# Nanobody variants against a bacterial DUF4160 protein

The target was a bacterial DUF4160 domain-containing protein. Its site combined a helical face, a short stretch of strand and the surrounding loops.

Target sequence: MPTVQQIPGPYRLYFYSFDCTEPPHVHVQRERMVCKFWLDPLMLCDNHGFTPHELRKIRHLIERYNDHIMEAWYEHCGETPDYD

Starting nanobody: DVQLVESGGGLVQPGGSLRLSCAASGFSIRISTAGWFRQAPGKEREFIGAISGIGGSTYYADSEQGRFTISRDNSKNTLYLQMNSLRPEDTAVYYCAKAVLTIGDGRLSTNVLYWGQGTLVTVSS

Predicted structure:
Amino acid sequence: MPTVQQIPGPYRLYFYSFDCTEPPHVHVQRERMVCKFWLDPLMLCDNHGFTPHELRKIRHLIERYNDHIMEAWYEHCGETPDYD
Amino acid sequence: DVQLVESGGGLVQPGGSLRLSCAASGFSIRISTAGWFRQAPGKEREFIGAISGIGGSTYYADSEQGRFTISRDNSKNTLYLQMNSLRPEDTAVYYCAKAVLTIGDGRLSTNVLYWGQGTLVTVSS
Repeated sequence: MPTVQQIPGPYRLYFYSFDCTEPPHVHVQRERMVCKFWLDPLMLCDNHGFTPHELRKIRHLIERYNDHIMEAWYEHCGETPDYD
Repeated sequence: DVQLVESGGGLVQPGGSLRLSCAASGFSIRISTAGWFRQAPGKEREFIGAISGIGGSTYYADSEQGRFTISRDNSKNTLYLQMNSLRPEDTAVYYCAKAVLTIGDGRLSTNVLYWGQGTLVTVSS
């Protein structure tokens, strides 16, 4: 499971190997709590254990590091981004 | 550094058309969501629409009436706004923005990370 690097705080952001057939998303884990966010647009998909307060913190984290997370998704699932 | 530079603004007659351009640097428009806002004199800045990085899906404000079309050219890292059937109330400074779109409680919201400098569009006889 690739972990998204360089994300500060107690959360592990990661992808499953088989996720690439779905729209872009990221899994977020802290301890036994796990959630899934769609990335485009950003939207909570599943939540197991996080409080609403913590989900807001996670959403803000994903917003702040959106470029890193999206680049990691492309590296995991697909083609090298085409820069002009 | 992230930069967004709008161009193509100017004076146009009512009923006319205008295409705005936004040249992006410091990020890939193919990966990141970018969109258009405008601010008419004396009003708050309002969302027009955005195009998502992945898949290229477009999202328009509920108030949008189909006269404006957002597109992009990934090879030029450039966002476009095609404006048709222009009216005097479309007079505003138009801004390009790098943003994150969020859907919560059935509502679309925007979090703008970077703004362009703006380009003035005047619709007048």

On the target, the helical face included R59, E63, N66, D67, M70 and Y74, the strand held L42 and M43, and loops supplied P23, P24, D40, P41 and E79 to D84. Numbering is sequential along each chain and follows no antibody scheme. All structures and binding outcomes here were predicted, not measured.

## V100D

V100D — predicted call: worse than the starting design. In CDR3, V100 had rested against target L42, E63 and N66, and the mutant could not be placed reliably. Aspartate probably sacrificed nonpolar contact while bringing a negative charge near target E63.

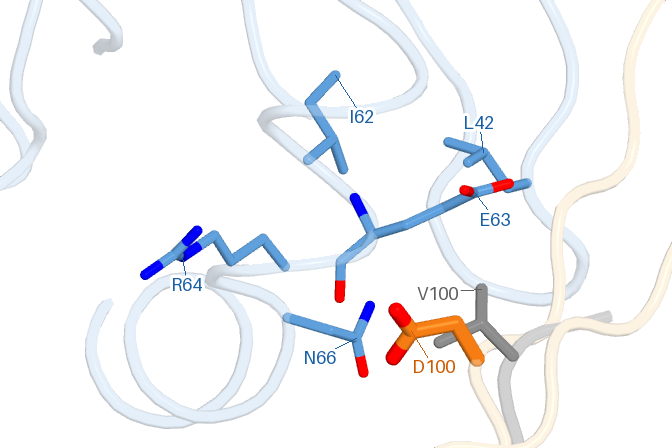
V100D laid onto the earlier pose near target L42, E63 and N66, with the old side chain gray, the new one orange and target residues blue. Each close-up shows one of several predicted models, with close polar atoms joined by dashes; only those that persist from model to model count as bonds in the text.

## T33S

The binder bearing T33S was predicted to outperform the starting design and became the current lead. This CDR1 residue only grazed target D40 before and after, but binder G53 and G55 gained backbone hydrogen bonds to D40. Binder T102 also reached target R59, while binder N111 lost its hydrogen bond to target E63. Removing a methyl group may have let CDR2 settle closer.

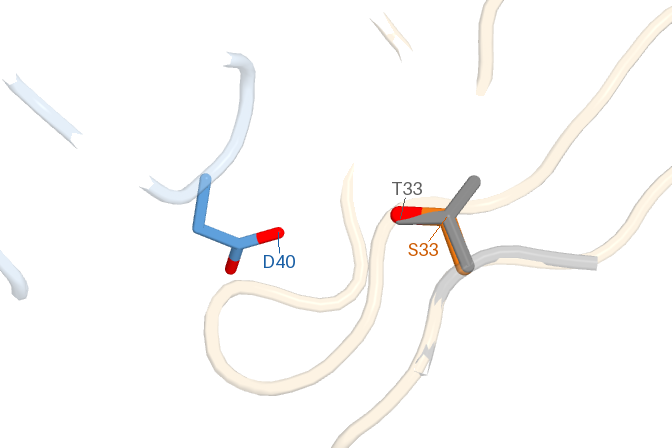
T33S beside target D40.

## T102A

Upon T102A, the complex was predicted to form about as readily as with the current lead. Alanine kept this CDR3 position against target L42 but lost the R59 contact and the hydrogen bond to E63, suggesting that those two added little. The current lead retained threonine.

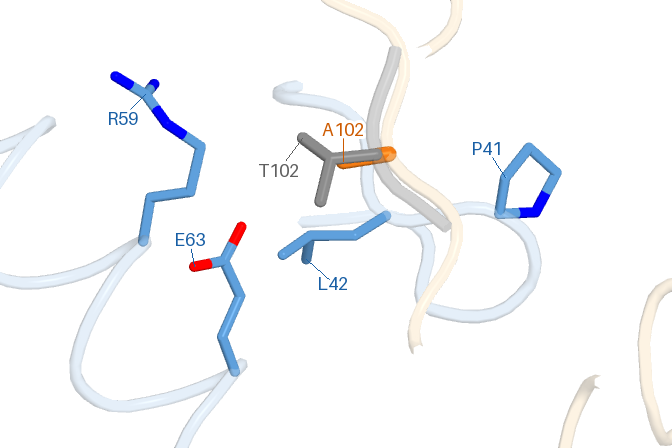
T102A among target L42, R59 and E63.

## R30S+S33A+I103R

R30S+S33A+I103R — predicted call: far worse, with no dependable binding pose. Binder R30 had touched target P81, binder S33 had skimmed target D40, and binder I103 had covered target P41 and M43 while bonding backbone to backbone with L42. Arginine may have suited that nonpolar patch poorly, but the mutations were not separated.

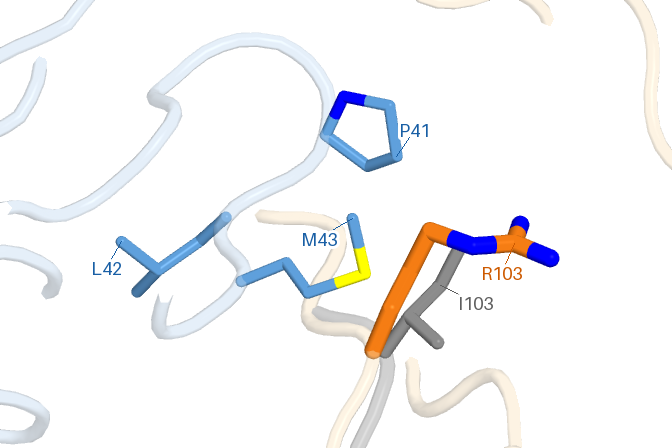
I103R laid onto the earlier pose near target P41, L42 and M43.

## G55E+K98T+V100M

The binder bearing G55E+K98T+V100M was predicted to fall far below the current lead, and its placement was uncertain. Previously, G55 had made a backbone hydrogen bond to target D40, K98 a salt bridge with target D67, and V100 contact with target E63 and N66. Adding an acid and removing a lysine plausibly hurt on this acidic surface, though methionine could also have contributed.

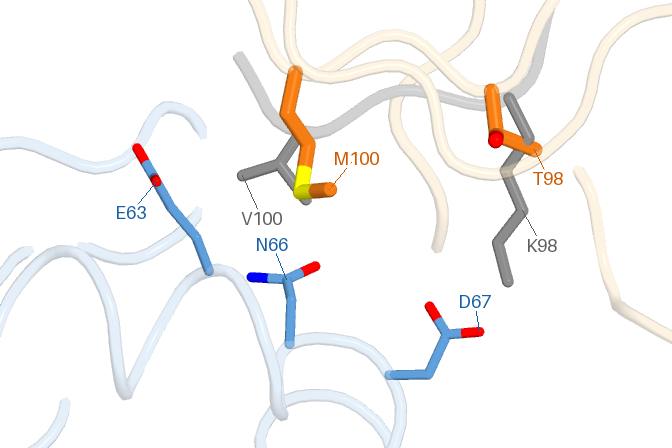
V100M and K98T laid onto the earlier pose near target E63, N66 and D67.

## I54E

Upon I54E, the complex was predicted to form far less readily, and no trustworthy pose emerged. In CDR2, I54 had lain against target P24 and M70, with a backbone hydrogen bond to D40. Glutamate likely put a charge in nonpolar surroundings close to another acid.

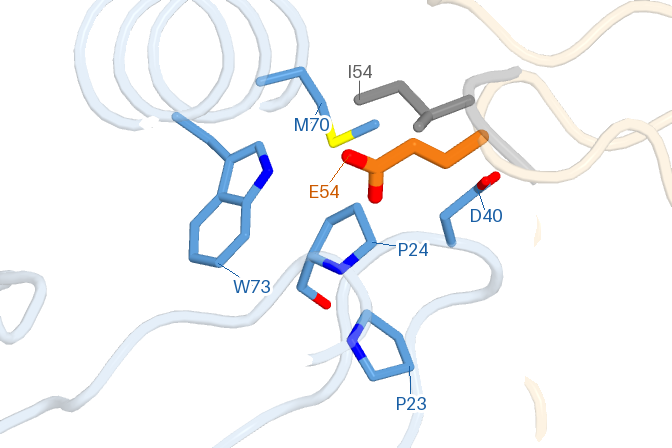
I54E laid onto the earlier pose near target P24, D40 and M70.

## Y59T

Y59T — predicted call: worse. The CDR2 tyrosine had leaned on target P41, whereas threonine made no lasting contact. Target D40 also gained a hydrogen bond from binder S33 and lost one from binder G55. Aromatic rings sit well against proline, so losing that pairing was a likely cost.

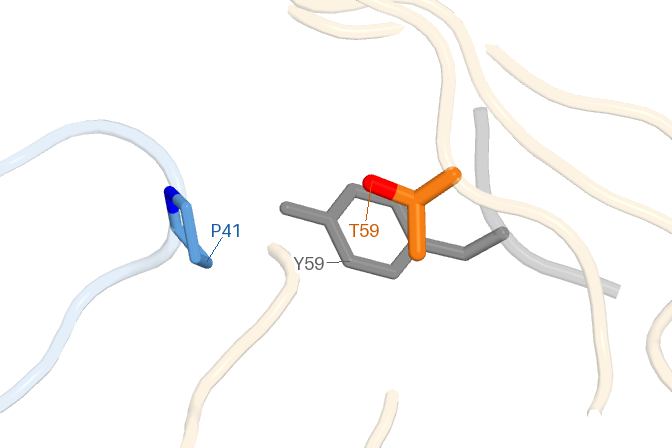
Y59T beside target P41.

## G56N+I103F

The binder bearing G56N+I103F underperformed the current lead in prediction. G56 had scarcely met target D40, while asparagine reached target Y83. Phenylalanine preserved the contacts of I103 with target P41, L42 and M43. Binder N111 regained its bond to target E63, and binder T102 left target R59. These contacts did not clearly explain the decline.

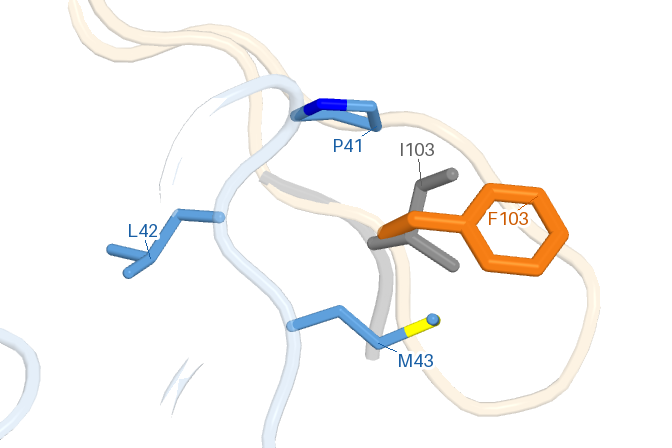
I103F against target P41, L42 and M43.

## I54K+I103M+N111H

Upon I54K+I103M+N111H, the modelled complex formed far less readily and had no reliable arrangement. I54 had engaged target P24, M70 and D40, I103 had lain along target P41 to M43, and N111 had only brushed target E63. A charge at position 54 was again suspect, although lysine was not tested alone.

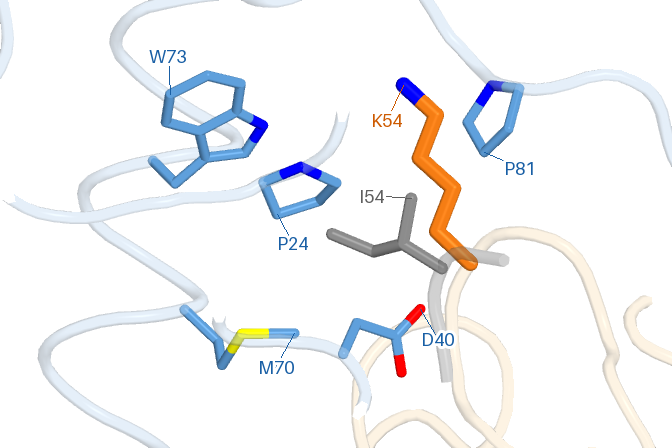
I54K laid onto the earlier pose near target P24, D40 and M70.

## S32Y+G104E

S32Y+G104E — predicted call: better, and both mutations joined the current lead. In CDR1, tyrosine exchanged the serine's hydrogen bond to target D67 for packing against D67 and M70, while binder I31 and I54 lost contact with that methionine. In CDR3, G104 had lacked a stable partner, but glutamate formed a salt bridge with target R59. The larger ring surface, the charge pair or both could have supplied the gain.

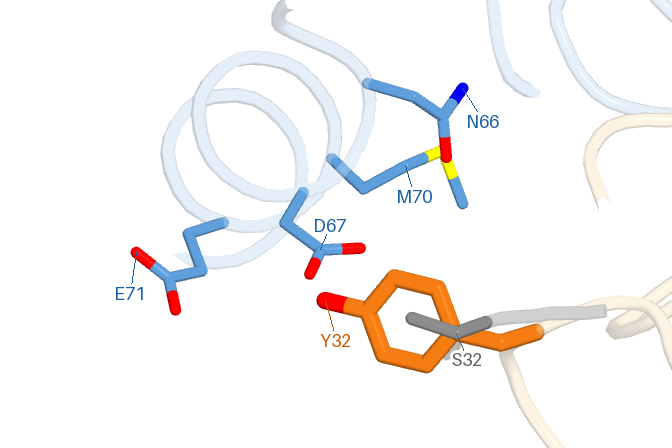
S32Y near target D67 and M70.

## S33K

The binder bearing S33K was predicted to perform far worse than the current lead and found no convincing pose. Serine had made only glancing contact with target D40. Although lysine can pair with aspartate, there was probably too little room, consistent with the earlier preference for serine over threonine.

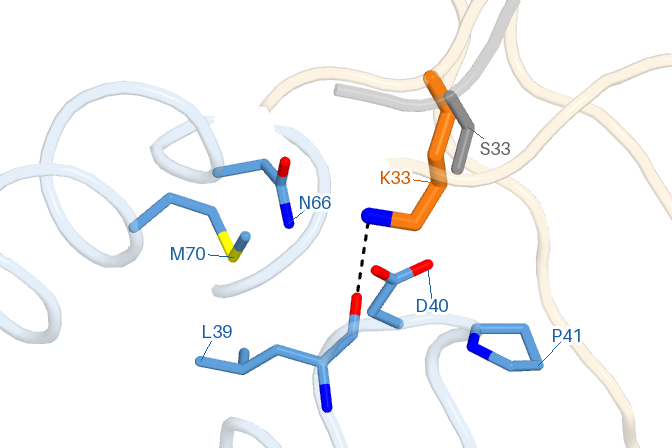
S33K near target D40, P41 and M70.

## R30Y+S52N

Upon R30Y+S52N, the complex was predicted to form less readily. R30 had formed a salt bridge with target E79, whereas tyrosine found no steady partner. S52 had hardly reached target D40, while asparagine pressed against it and bonded to its backbone. The pose shifted, binder L101 met target P41, and binder S33 replaced G55 in bonding to target D40. The lost salt bridge or the shift may have outweighed the additions.

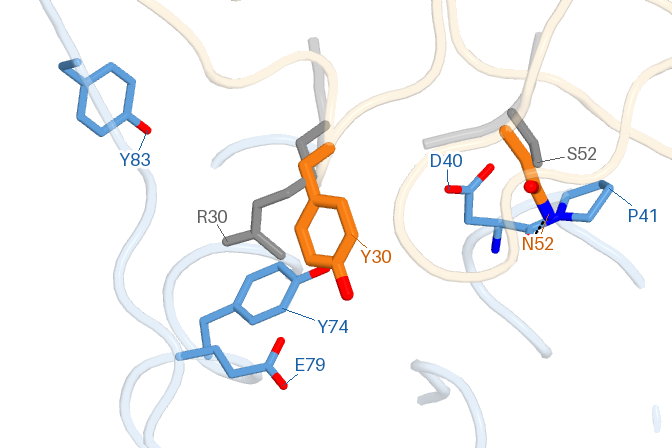
S52N and R30Y with target D40, P41 and E79.

## I54L+L101W

I54L+L101W — predicted call: worse. Leucine kept the contact with target P24 and added Y74, but lost the backbone hydrogen bond to D40. Target D40 also traded binder G55 for S33 as a partner. Tryptophan merely preserved the backbone bond of L101 to target L42. Looser CDR2 anchoring was one possible cause, and unused tryptophan bulk another.

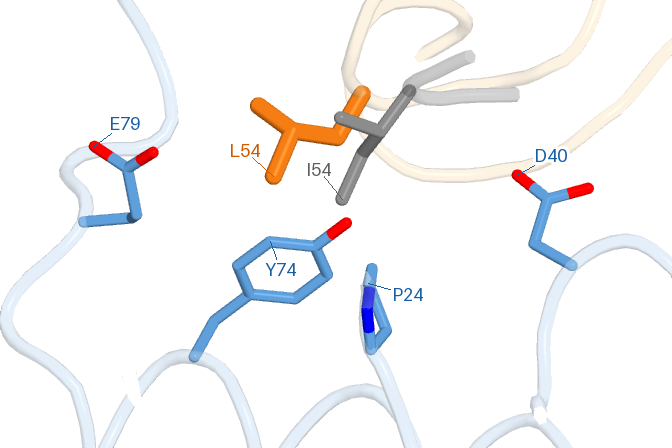
I54L near target P24, D40 and Y74.

## L113D

The binder bearing L113D outperformed the current lead in prediction and replaced it. The CDR3 leucine had lain at the fringe of target E63 and D67, and aspartate placed a like charge near D67. That would normally be unfavorable, so the contacts did not explain the gain.

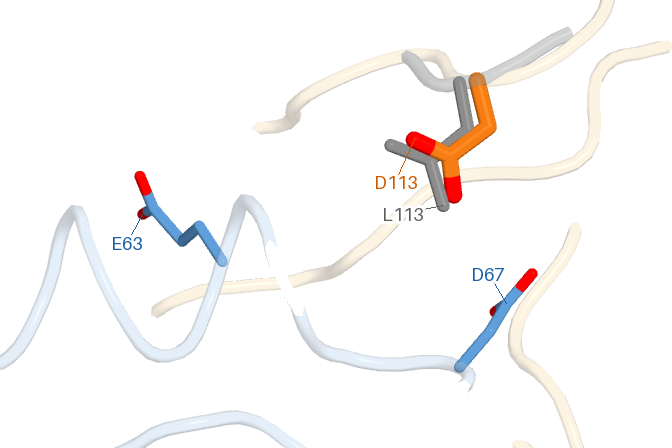
L113D near target E63 and D67.

## I31R+S33N+S52E

Upon I31R+S33N+S52E, the complex was predicted to form far less readily, with its geometry unresolved. I31 had rested on target Y74, S33 had grazed target D40, and S52 had by then settled against target P41. Lost nonpolar packing, crowding at position 33 and repulsion from target D40 were all plausible causes.

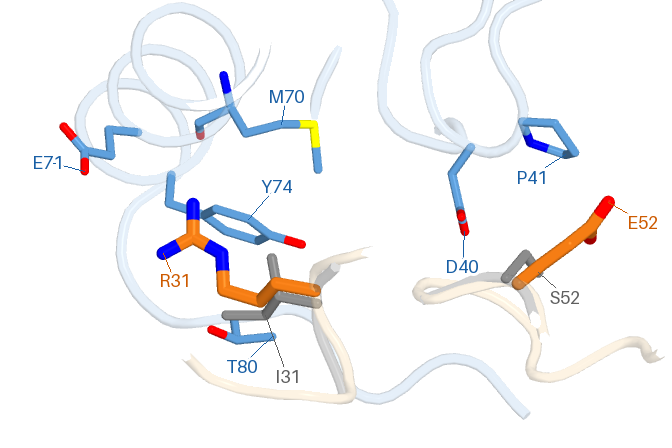
S52E and I31R laid onto the earlier pose near target D40, P41 and Y74.

## I31L+I54Y+V100I

I31L+I54Y+V100I — predicted call: better, and all three entered the current lead. Leucine kept the packing on target Y74, adding a backbone hydrogen bond to it and contact with P81. Tyrosine retained target P24 and D40 and reached P23, while isoleucine extended from target N66 to E63. Broader packing probably helped, though no single mutation could be credited.

Elsewhere, binder R30, S33 and L101 gained contacts with target E79, D40 and P41, respectively. Binder Y32 lost its contact with target D67, and binder G55 its bond to target D40.

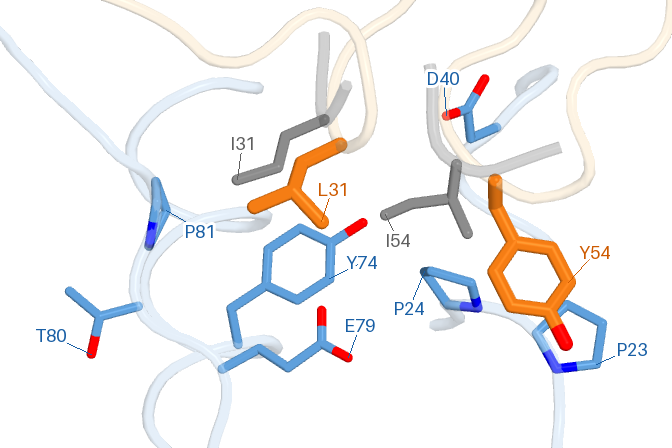
I54Y and I31L with target P23, P24, Y74 and P81.

## G26Y+L31Y+S33D

The binder bearing G26Y+L31Y+S33D was predicted to fall far short of the current lead and could not be positioned with confidence. G26 had skirted target Y83 and D84, L31 had engaged target Y74 and P81, and S33 had hydrogen-bonded to target D40. Aspartate may have repelled that acid, but either tyrosine could also have interfered.

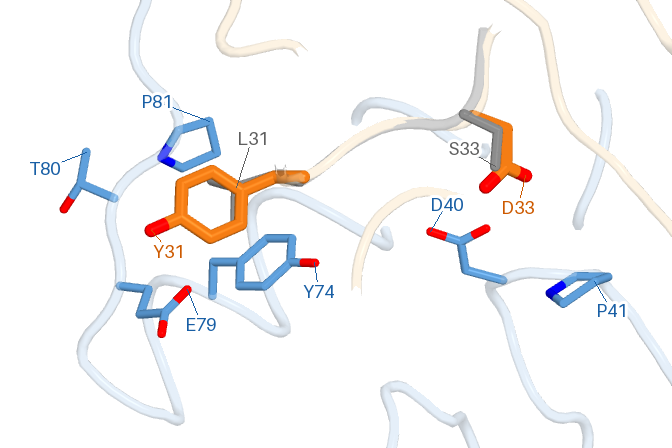
L31Y and S33D laid onto the earlier pose near target D40, Y74 and P81.

## Y32F+Y54G

Upon Y32F+Y54G, the modelled complex formed less readily. Phenylalanine kept the contact with target M70 and added P81. Glycine preserved the backbone bond to target D40 but left P23 and P24 uncovered. That lost packing seemed the likelier cause, though neither mutation was isolated.

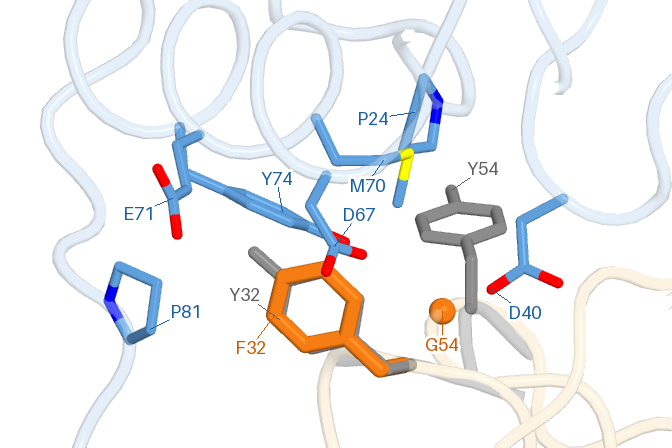
Y32F and Y54G with target P24, D40, M70 and P81.

## The final design and what the predictions favored

The best design carried L31 and Y32 in a full set of I31L+S32Y+T33S+I54Y+V100I+G104E+L113D. It was predicted to bind far better than the start, with moderate confidence in its modelled interface.

Final sequence: DVQLVESGGGLVQPGGSLRLSCAASGFSIRLYSAGWFRQAPGKEREFIGAISGYGGSTYYADSEQGRFTISRDNSKNTLYLQMNSLRPEDTAVYYCAKAILTIEDGRLSTNVDYWGQGTLVTVSS

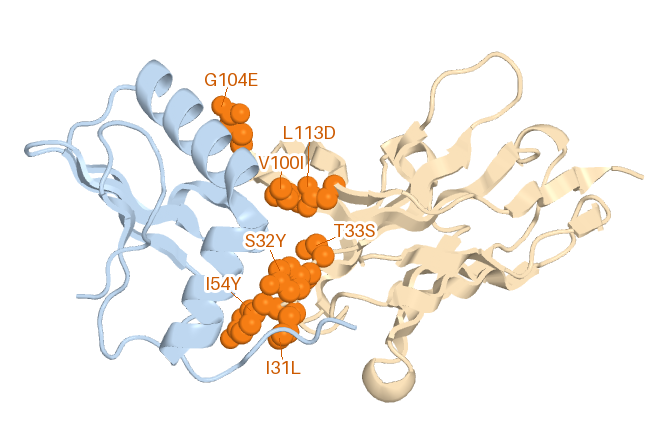
The final complex, with the target pale blue, the binder pale orange and side chains that differ from the start as orange spheres.

The predictions favored a close fit around target D40 to M43. Binder S33 and the backbone at positions 53 and 54 bonded to target D40, binder L101 and I103 paired with the backbone of target L42, and the ring of binder Y59 covered target P41. Around this core, they favored uncharged packing residues: leucine at 31 against target Y74, an aromatic at 32 against target M70, tyrosine at 54 over target P23 and P24, and a branched nonpolar residue at 100. Several of these were tested only in combination.

Binder R30, K98 and E104 supplied opposite charges to target E79, D67 and R59. Position 102 tolerated alanine, and aspartate at 113 was favored without a clear reason. The clearest things to avoid were an acid at binder position 54 or 100, a long side chain such as lysine at 33, and loss of the ring at 59.